Side-chain requirements of a nanobody against methylated-DNA-protein-cysteine methyltransferase

The surface of methylated-DNA-protein-cysteine methyltransferase covered by the binder centred on a helix and the loop that follows it, with loops from earlier in the chain lying alongside. It combined exposed hydrophobic side chains with accessible backbone and with acidic and basic residues.

The target sequence was: MPNRHASTSQELARQILEVVIRIPYGKVASYGQIAKMAGLPKHARLVGYVLKNLDEGVDVPWHRVINSQGKISLNSRDELGENIQKNKLIAEGILVVGDKINLKKFQWLN

The binder was a nanobody (VHH) of 121 residues, with the starting sequence: EVKLVESGGGLVQPGGSLRLSCAASGRSSDFDYLGWYRQTPGKQRDLVAGINSDNEEAYGDSVKGRFTISRDNTKNTVYLQMNSLKPEDTAVYYCAASSRIGGSYDPDRYWGQGTQVTVSS

This is the structural model for those sequences.
């Protein structure tokens, strides 16, 4: 018999994170792209939930995940008022103008 | 120790030009990104221009066509050529550099001290 939904929920999060950790340095992927590659094509919102609720000490490149329009969707800011996701992307050489990224150049597997 | 030293700021009339320089020392040649930001009192720092290790350039909308970012491949130096200056370009301009070292997803980010640009008659 297959496992119950509670253990399936933990397994789905693991599948998502296994895709996220494979996003190359200097590249980005959309929430829908991650969901599809994890075998969960209708669960883009679950990707967002998993990344928003990472346990302390989990070191994954969540900053490389953006929306399908190539825009940064997280608004968290540092003590200088700078967007945290944007700064992490820029530090990898991913150019961000306003909140938009050129997906033709920077999207993974495009 | 990485150190960013900005120069070239000053007072200029509308329509004039300035060239800003930023020399990076210490951990040279490792930067994935070099860029210029500016800040006016009471506002957040805004991206002016950035250049990555592939020499791809990006510009803020208000400066596109007037400002040009460049880097010297033989020095760890980035420049901002500022033409057709307007009073609204008045700000403190900051050099920024970023790199990823040690395999962490928390990249090192460095800022200069800032240089004042004032566009006024």
């Amino acid at each position: 018999m297959p496992n119950r939904h509670a253990s399936t929920s933990q397994e789905l999060a693991r599948q998502i994170l296994e895709v996220v950790i494979r996003i190359p340095y200097g590249k980005v992927a959309s929430y829908g792209q991650i969901a599809k590659m994890a075998g969960l094509p209708k669960h883009a919102r679950l990707v967002g939930y998993v990344l928003k609720n990472l346990d302390e000490g989990v070191d994954v490149p969540w900053h490389r995940v953006i929306n399908s329009q190539g825009k940064i969707s997280l608004n968290s800011r540092d003590e200088l008022g700078e967007n945290i996701q944007k700064n992490k992307l820029i530090a990898e050489g991913i150019l961000v103008v306003g909140d938009k990224i050129n997906l033709k150049k920077f999207q993974w597997l495009n | 120790e990485v150190k960013l030293v900005e120069s070239g700021g000053g007072l200029v009339q509308p329509g004039g030009s300035l060239r800003l320089s930023c020399a990076a020392s210490g951990r040279s040649s490792d930067f994935d990104y070099l860029g210029w930001y500016r800040q006016t009192p009471g506002k957040q720092r805004d991206l002016v221009a950035g250049i990555n290790s592939d020499n791809e350039e990006a510009y803020g909308d208000s400066v596109k066509g007037r400002f040009t970012i460049s880097r010297d491949n033989t020095k760890n130096t980035v420049y901002l050529q500022m033409n057709s200056l307007k009073p609204e370009d008045t700000a403190v301009y900051y050099c920024a550099a970023s790199s990823r070292i040690g395999g962490s997803y928390d990249p090192d980010r460095y800022w200069g001290q800032g240089t004042q640009v004032t566009v006024s008659s």

All structures and changes in binding described here were computed predictions, not laboratory measurements. Residues were numbered sequentially along each chain, not by an antibody scheme.

At the start, all three of the binder's complementarity-determining regions (CDRs) met the target. In CDR1, Asp32 hydrogen-bonded to target Tyr25, and Tyr33 lay against target Ile90 and Leu95. CDR2 covered target Gly93, Leu95 and Lys105, while CDR3 reached from the target helix at Asn87, Lys88 and Ala91 to the loop around Val60. Each candidate was made by editing the binder in the best design so far and was compared with that design.

The first candidate changed Tyr33 to Glu in CDR1 and ranked far worse. The tyrosine had rested on target Ile90 and Leu95, whereas with glutamate the binder could not be placed reliably on the target. Replacing an aromatic ring with a charge beside two hydrophobic side chains was the likely cause, and the starting design was retained.

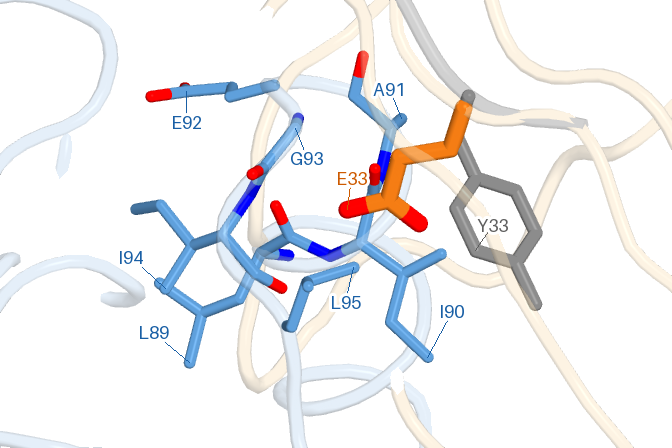
Tyr33 to Glu near target Ile90 and Leu95, with the old side chain in gray, the new one in orange and target residues in blue. In every panel, a dashed line is a polar contact in that particular model; the text goes by what most predictions agree on, which may be fewer bonds.

Changing Glu57 to Asp in CDR2 left the ranking about the same. The glutamate had only grazed target Leu95, and the aspartate made similarly faint contact with Leu95 and Lys105. Shortening an acidic side chain at the margin of the interface appeared to matter little, and the edit was not kept.

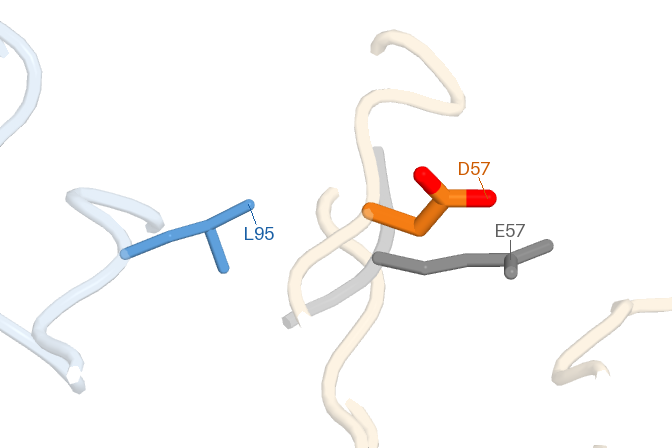
Glu57 to Asp beside target Leu95.

The next candidate, Tyr105 to Met in CDR3, ranked higher. The tyrosine had lain against target Asp59, Val60, Pro61 and His63, with its backbone hydrogen-bonded to target Lys88. Methionine retained only the contacts with Asp59, Val60 and Pro61 in this model. A flexible hydrophobic chain may have fitted the loop more easily than a rigid ring, although the contacts alone did not explain the gain. This became the best design so far.

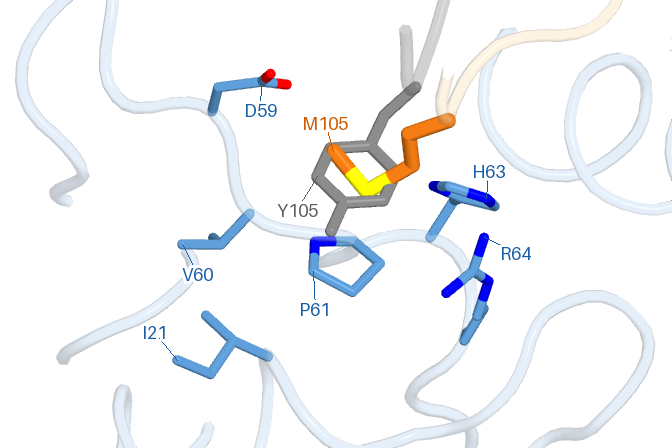
Tyr105 to Met with target Asp59, Val60, Pro61 and His63.

For Asp32 to Val in CDR1, the predicted effect was negative. Aspartate had touched and hydrogen-bonded to target Tyr25, while valine, whose side chain cannot form such a bond, merely brushed target Ala91 and Gly93. Among other changes, binder Ser98 lost its hydrogen bond and packing with target Ala91, although binder Leu47 gained contact with target Val97. The position seemed to need a polar partner for Tyr25, and aspartate stayed.

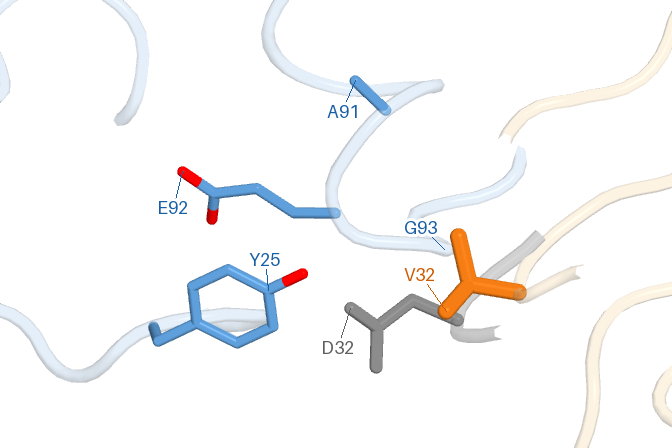
Asp32 to Val with target Tyr25, Ala91 and Gly93.

Arg109 to Pro, in CDR3, ranked lower. In the best design so far the arginine lay against target Ala91, and proline touched both Ala91 and Asn87. Contacts elsewhere were exchanged: the backbone of binder Ser104 gained a hydrogen bond to target Arg64, but binder Asn52 lost its bond to the backbone of target Gly93. Proline's constrained backbone or the loss of the positive charge could have been responsible. The edit was dropped.

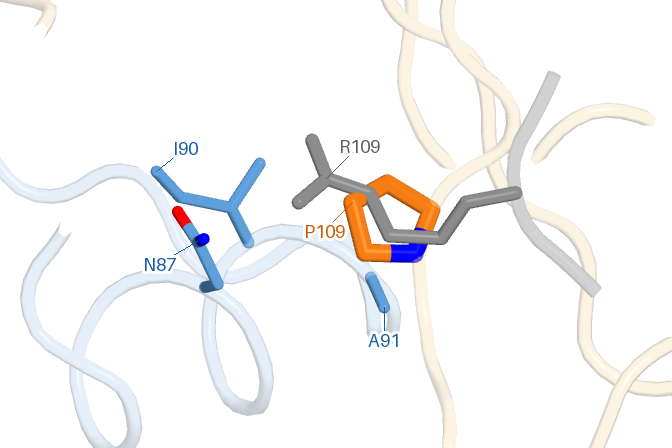
Arg109 to Pro with target Asn87, Ile90 and Ala91.

The candidate carrying Asn52 to Asp in CDR2 ranked far lower and was discarded. Asparagine had hydrogen-bonded to the backbone of target Gly93 and sat against Gly93 and Leu95, but the aspartate variant gave no dependable model of the complex. The two side chains are nearly the same size, yet only the amide can donate a hydrogen bond. A carboxylate facing a backbone carbonyl would plausibly turn that attraction into repulsion.

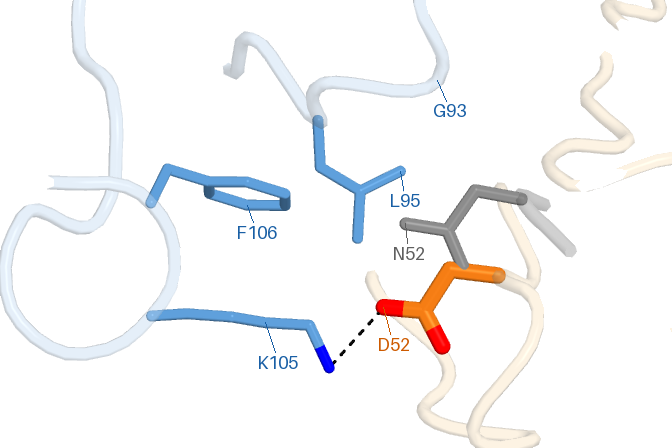
Asn52 to Asp near target Gly93 and Leu95.

Pro107 to Tyr, in CDR3, was predicted to strengthen binding greatly. Proline had contacted target Tyr25, Ala91 and Glu92, whereas tyrosine lay along Asn87 and Lys88 of the target helix and hydrogen-bonded to target Asp78. Its broad ring and distal hydroxyl appeared to let one residue both cover the helix and reach the neighbouring loop. A few contacts were lost elsewhere, but binder Leu47 met target Val97, and binder Arg100 formed a backbone-to-backbone hydrogen bond with target Ala91. Tyr107 was carried forward with Met105.

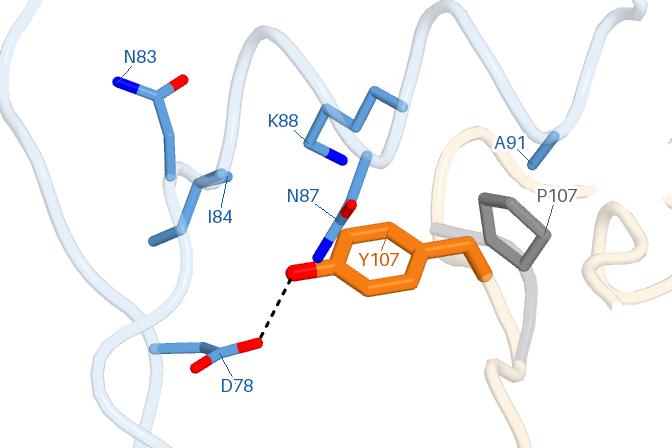
Pro107 to Tyr with target Asp78, Asn87 and Lys88.

A candidate combining Tyr107 to Ala with Arg109 to Lys, both in CDR3, ranked far worse. Alanine touched target Tyr25 and Ala91 in place of the tyrosine's partners, Asp78, Asn87 and Lys88. Binder Arg109 had by now formed a salt bridge with target Glu82 and a hydrogen bond to Asn87, while lysine, despite its equal charge, scarcely reached Asn87. The binder also shifted on the target, losing backbone hydrogen bonds from its Arg100 and Met105. Either edit could have contributed, and neither was kept.

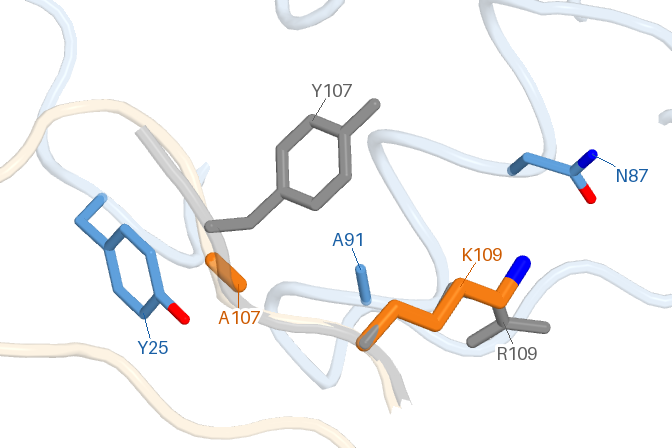
Tyr107 to Ala and Arg109 to Lys with target Tyr25, Asn87 and Ala91.

In CDR2, Asn52 to Arg together with Ala58 to Leu had a strongly negative predicted effect. The asparagine had bonded to the backbone of target Gly93 and the alanine had rested on target Leu95. With both enlarged, the binder's position became uncertain. Crowding against this loop was a reasonable explanation, though it could not be assigned to one edit, and the pair was rejected.

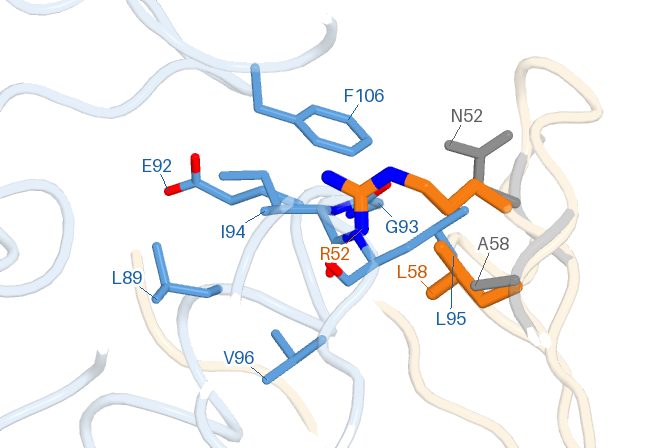
Asn52 to Arg and Ala58 to Leu near target Gly93, Leu95 and Phe106.

Glu56 to Asp, also in CDR2, made no appreciable difference to the ranking. Glutamate had skimmed target Leu95, Lys105 and Phe106, whereas aspartate settled against Lys105 and formed a salt bridge with it. Ion pairs at the edge of an interface compete with water, which may be why the new contact brought no clear benefit. The best design so far was unchanged.

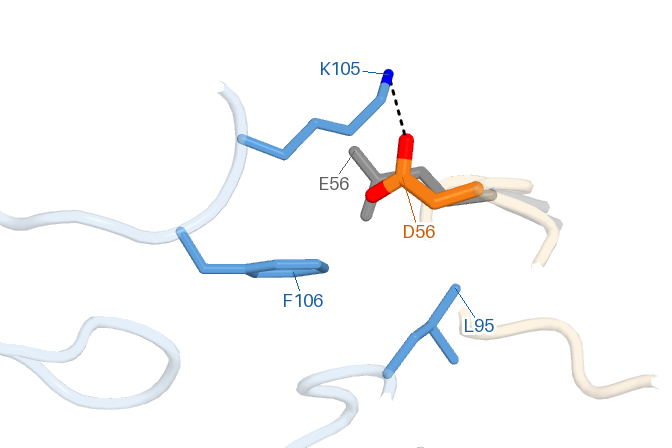
Glu56 to Asp with target Leu95, Lys105 and Phe106.

The CDR3 edits Asp106 to Ala and Tyr107 to Leu were together predicted to weaken binding greatly. Aspartate had formed a salt bridge with target Lys88, and tyrosine had covered that same lysine while bonding to target Asp78. Neither replacement could supply those polar interactions, and no trustworthy bound arrangement emerged. The cost of losing the salt bridge could not be separated from that of losing the tyrosine, and both residues were retained.

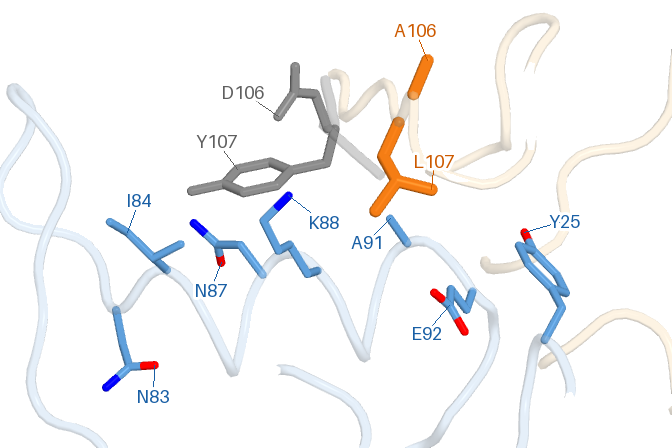
Asp106 to Ala and Tyr107 to Leu near target Ile84, Asn87 and Lys88.

Pairing Asn52 to Leu in CDR2 with Tyr107 to Ile in CDR3 gave a candidate that ranked far lower. These aliphatic side chains could not reproduce the hydrogen bonds to target Gly93 and Asp78, respectively, and the prediction did not settle on a convincing complex. The result was consistent with a need for polar groups at one or both sites, and the edits were set aside.

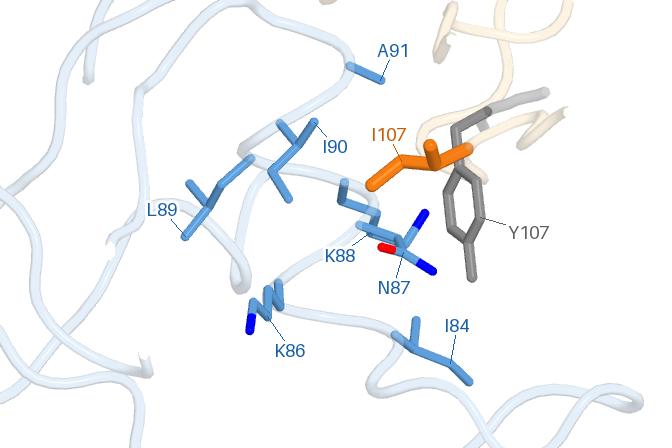
Tyr107 to Ile near target Ile84, Asn87, Lys88 and Ala91.

With Gly50 to Val in CDR2, the design ranked worse. Both residues made only marginal contact with target Leu95, and binder Asn52 gained packing against that leucine, so the contacts did not account for the decline. A branched side chain may have been awkward within the nanobody itself. Glycine was kept.

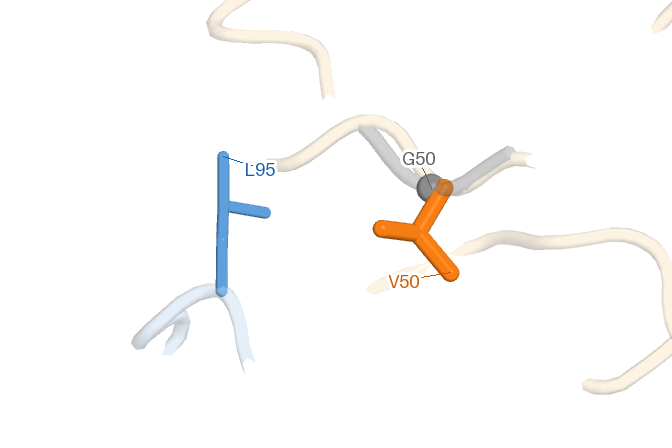
Gly50 to Val beside target Leu95.

Tyr33 to Val in CDR1, made with Arg100 to Leu in CDR3, ranked far worse. Valine still touched target Ile90 and Leu95 and added Gly93. Leucine kept the contact with target Tyr25 and the backbone bond to Ala91, added packing against Ala91 and Glu92, and removed a positive charge from beside target Arg64. These contacts offered no evident reason for so large a fall. Valine may have covered the hydrophobic patch less fully than the ring, but neither edit was tested alone, and neither was carried forward.

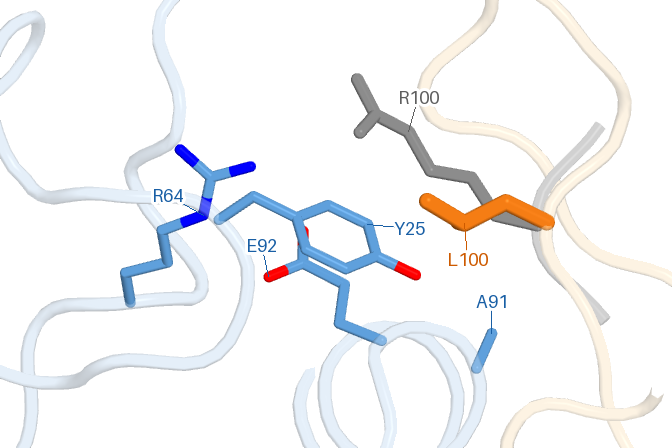
Arg100 to Leu with target Tyr25, Arg64, Ala91 and Glu92.

Asp32 to Asn in CDR1, made with Glu56 to Asp in CDR2, had a positive predicted effect. Asparagine preserved the hydrogen bond to target Tyr25 and the contact with Ala91, and added a hydrogen bond to the Ala91 backbone. Binder Asp56 again formed a salt bridge with target Lys105. Because Glu56 to Asp alone had been neutral in the same background, the gain probably came from the new amide donor at position 32, although a joint effect remained possible. Both edits were adopted.

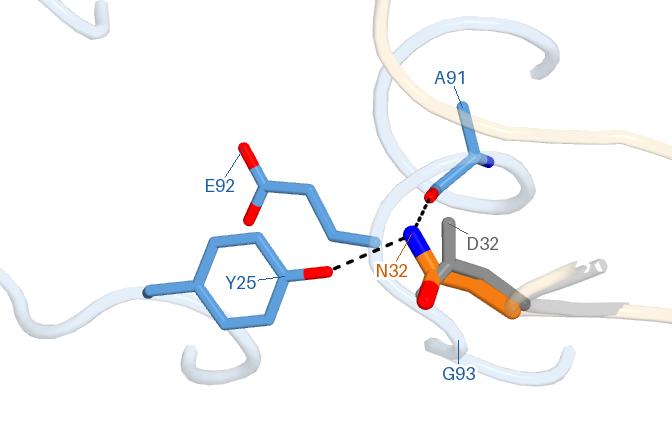
Asp32 to Asn with target Tyr25, Ala91 and Glu92.

Changing Tyr107 to Asn in CDR3 ranked far lower. Asparagine still touched target Asn87 but lost the contact with Lys88 and the hydrogen bond to Asp78, and binder Asn32 no longer sat against target Ala91. Polarity alone thus seemed insufficient at this position without the reach and surface of the aromatic ring. Tyrosine was retained.

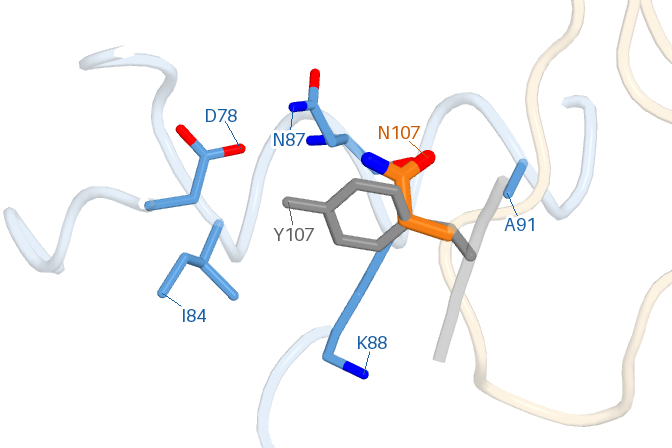
Tyr107 to Asn with target Asp78, Asn87 and Lys88.

The best design overall carried Asp32 to Asn, Glu56 to Asp, Tyr105 to Met and Pro107 to Tyr. It ranked far better than the starting design, and its interface was predicted with confidence.

Its sequence was: EVKLVESGGGLVQPGGSLRLSCAASGRSSDFNYLGWYRQTPGKQRDLVAGINSDNDEAYGDSVKGRFTISRDNTKNTVYLQMNSLKPEDTAVYYCAASSRIGGSMDYDRYWGQGTQVTVSS

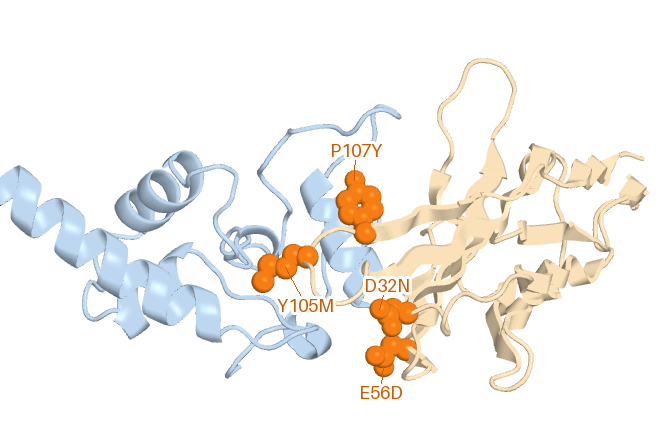
The whole final complex, with the target in pale blue, the binder in pale orange and the side chains that differ from the start as orange spheres.

Taken together, the predictions favored a binder that covered the target helix and hydrogen-bonded to the loops around it. The clearest preference was for tyrosine at binder position 107, lying on target Asn87 and Lys88 and reaching Asp78. Methionine was preferred to tyrosine at position 105, against the target loop from Asp59 to Pro61. Asparagine was favored at position 52 and probably at 32, where its amide could bond to the target backbone at Gly93 and Ala91, respectively, while binder Tyr33 covered target Ile90 and Leu95. Binder Asp106 and Arg109 paired with target Lys88 and Glu82, although the value of those salt bridges was not isolated, and binder positions 56 and 57 accepted either acidic residue.

The predictions disfavored a negative charge at binder position 33 or 52, valine at 32 or 50, proline at 109, and every candidate that replaced Tyr107 with a smaller residue. They also cautioned against judging an edit by its contacts alone, since an added salt bridge could leave the ranking unchanged and added packing could accompany a lower one.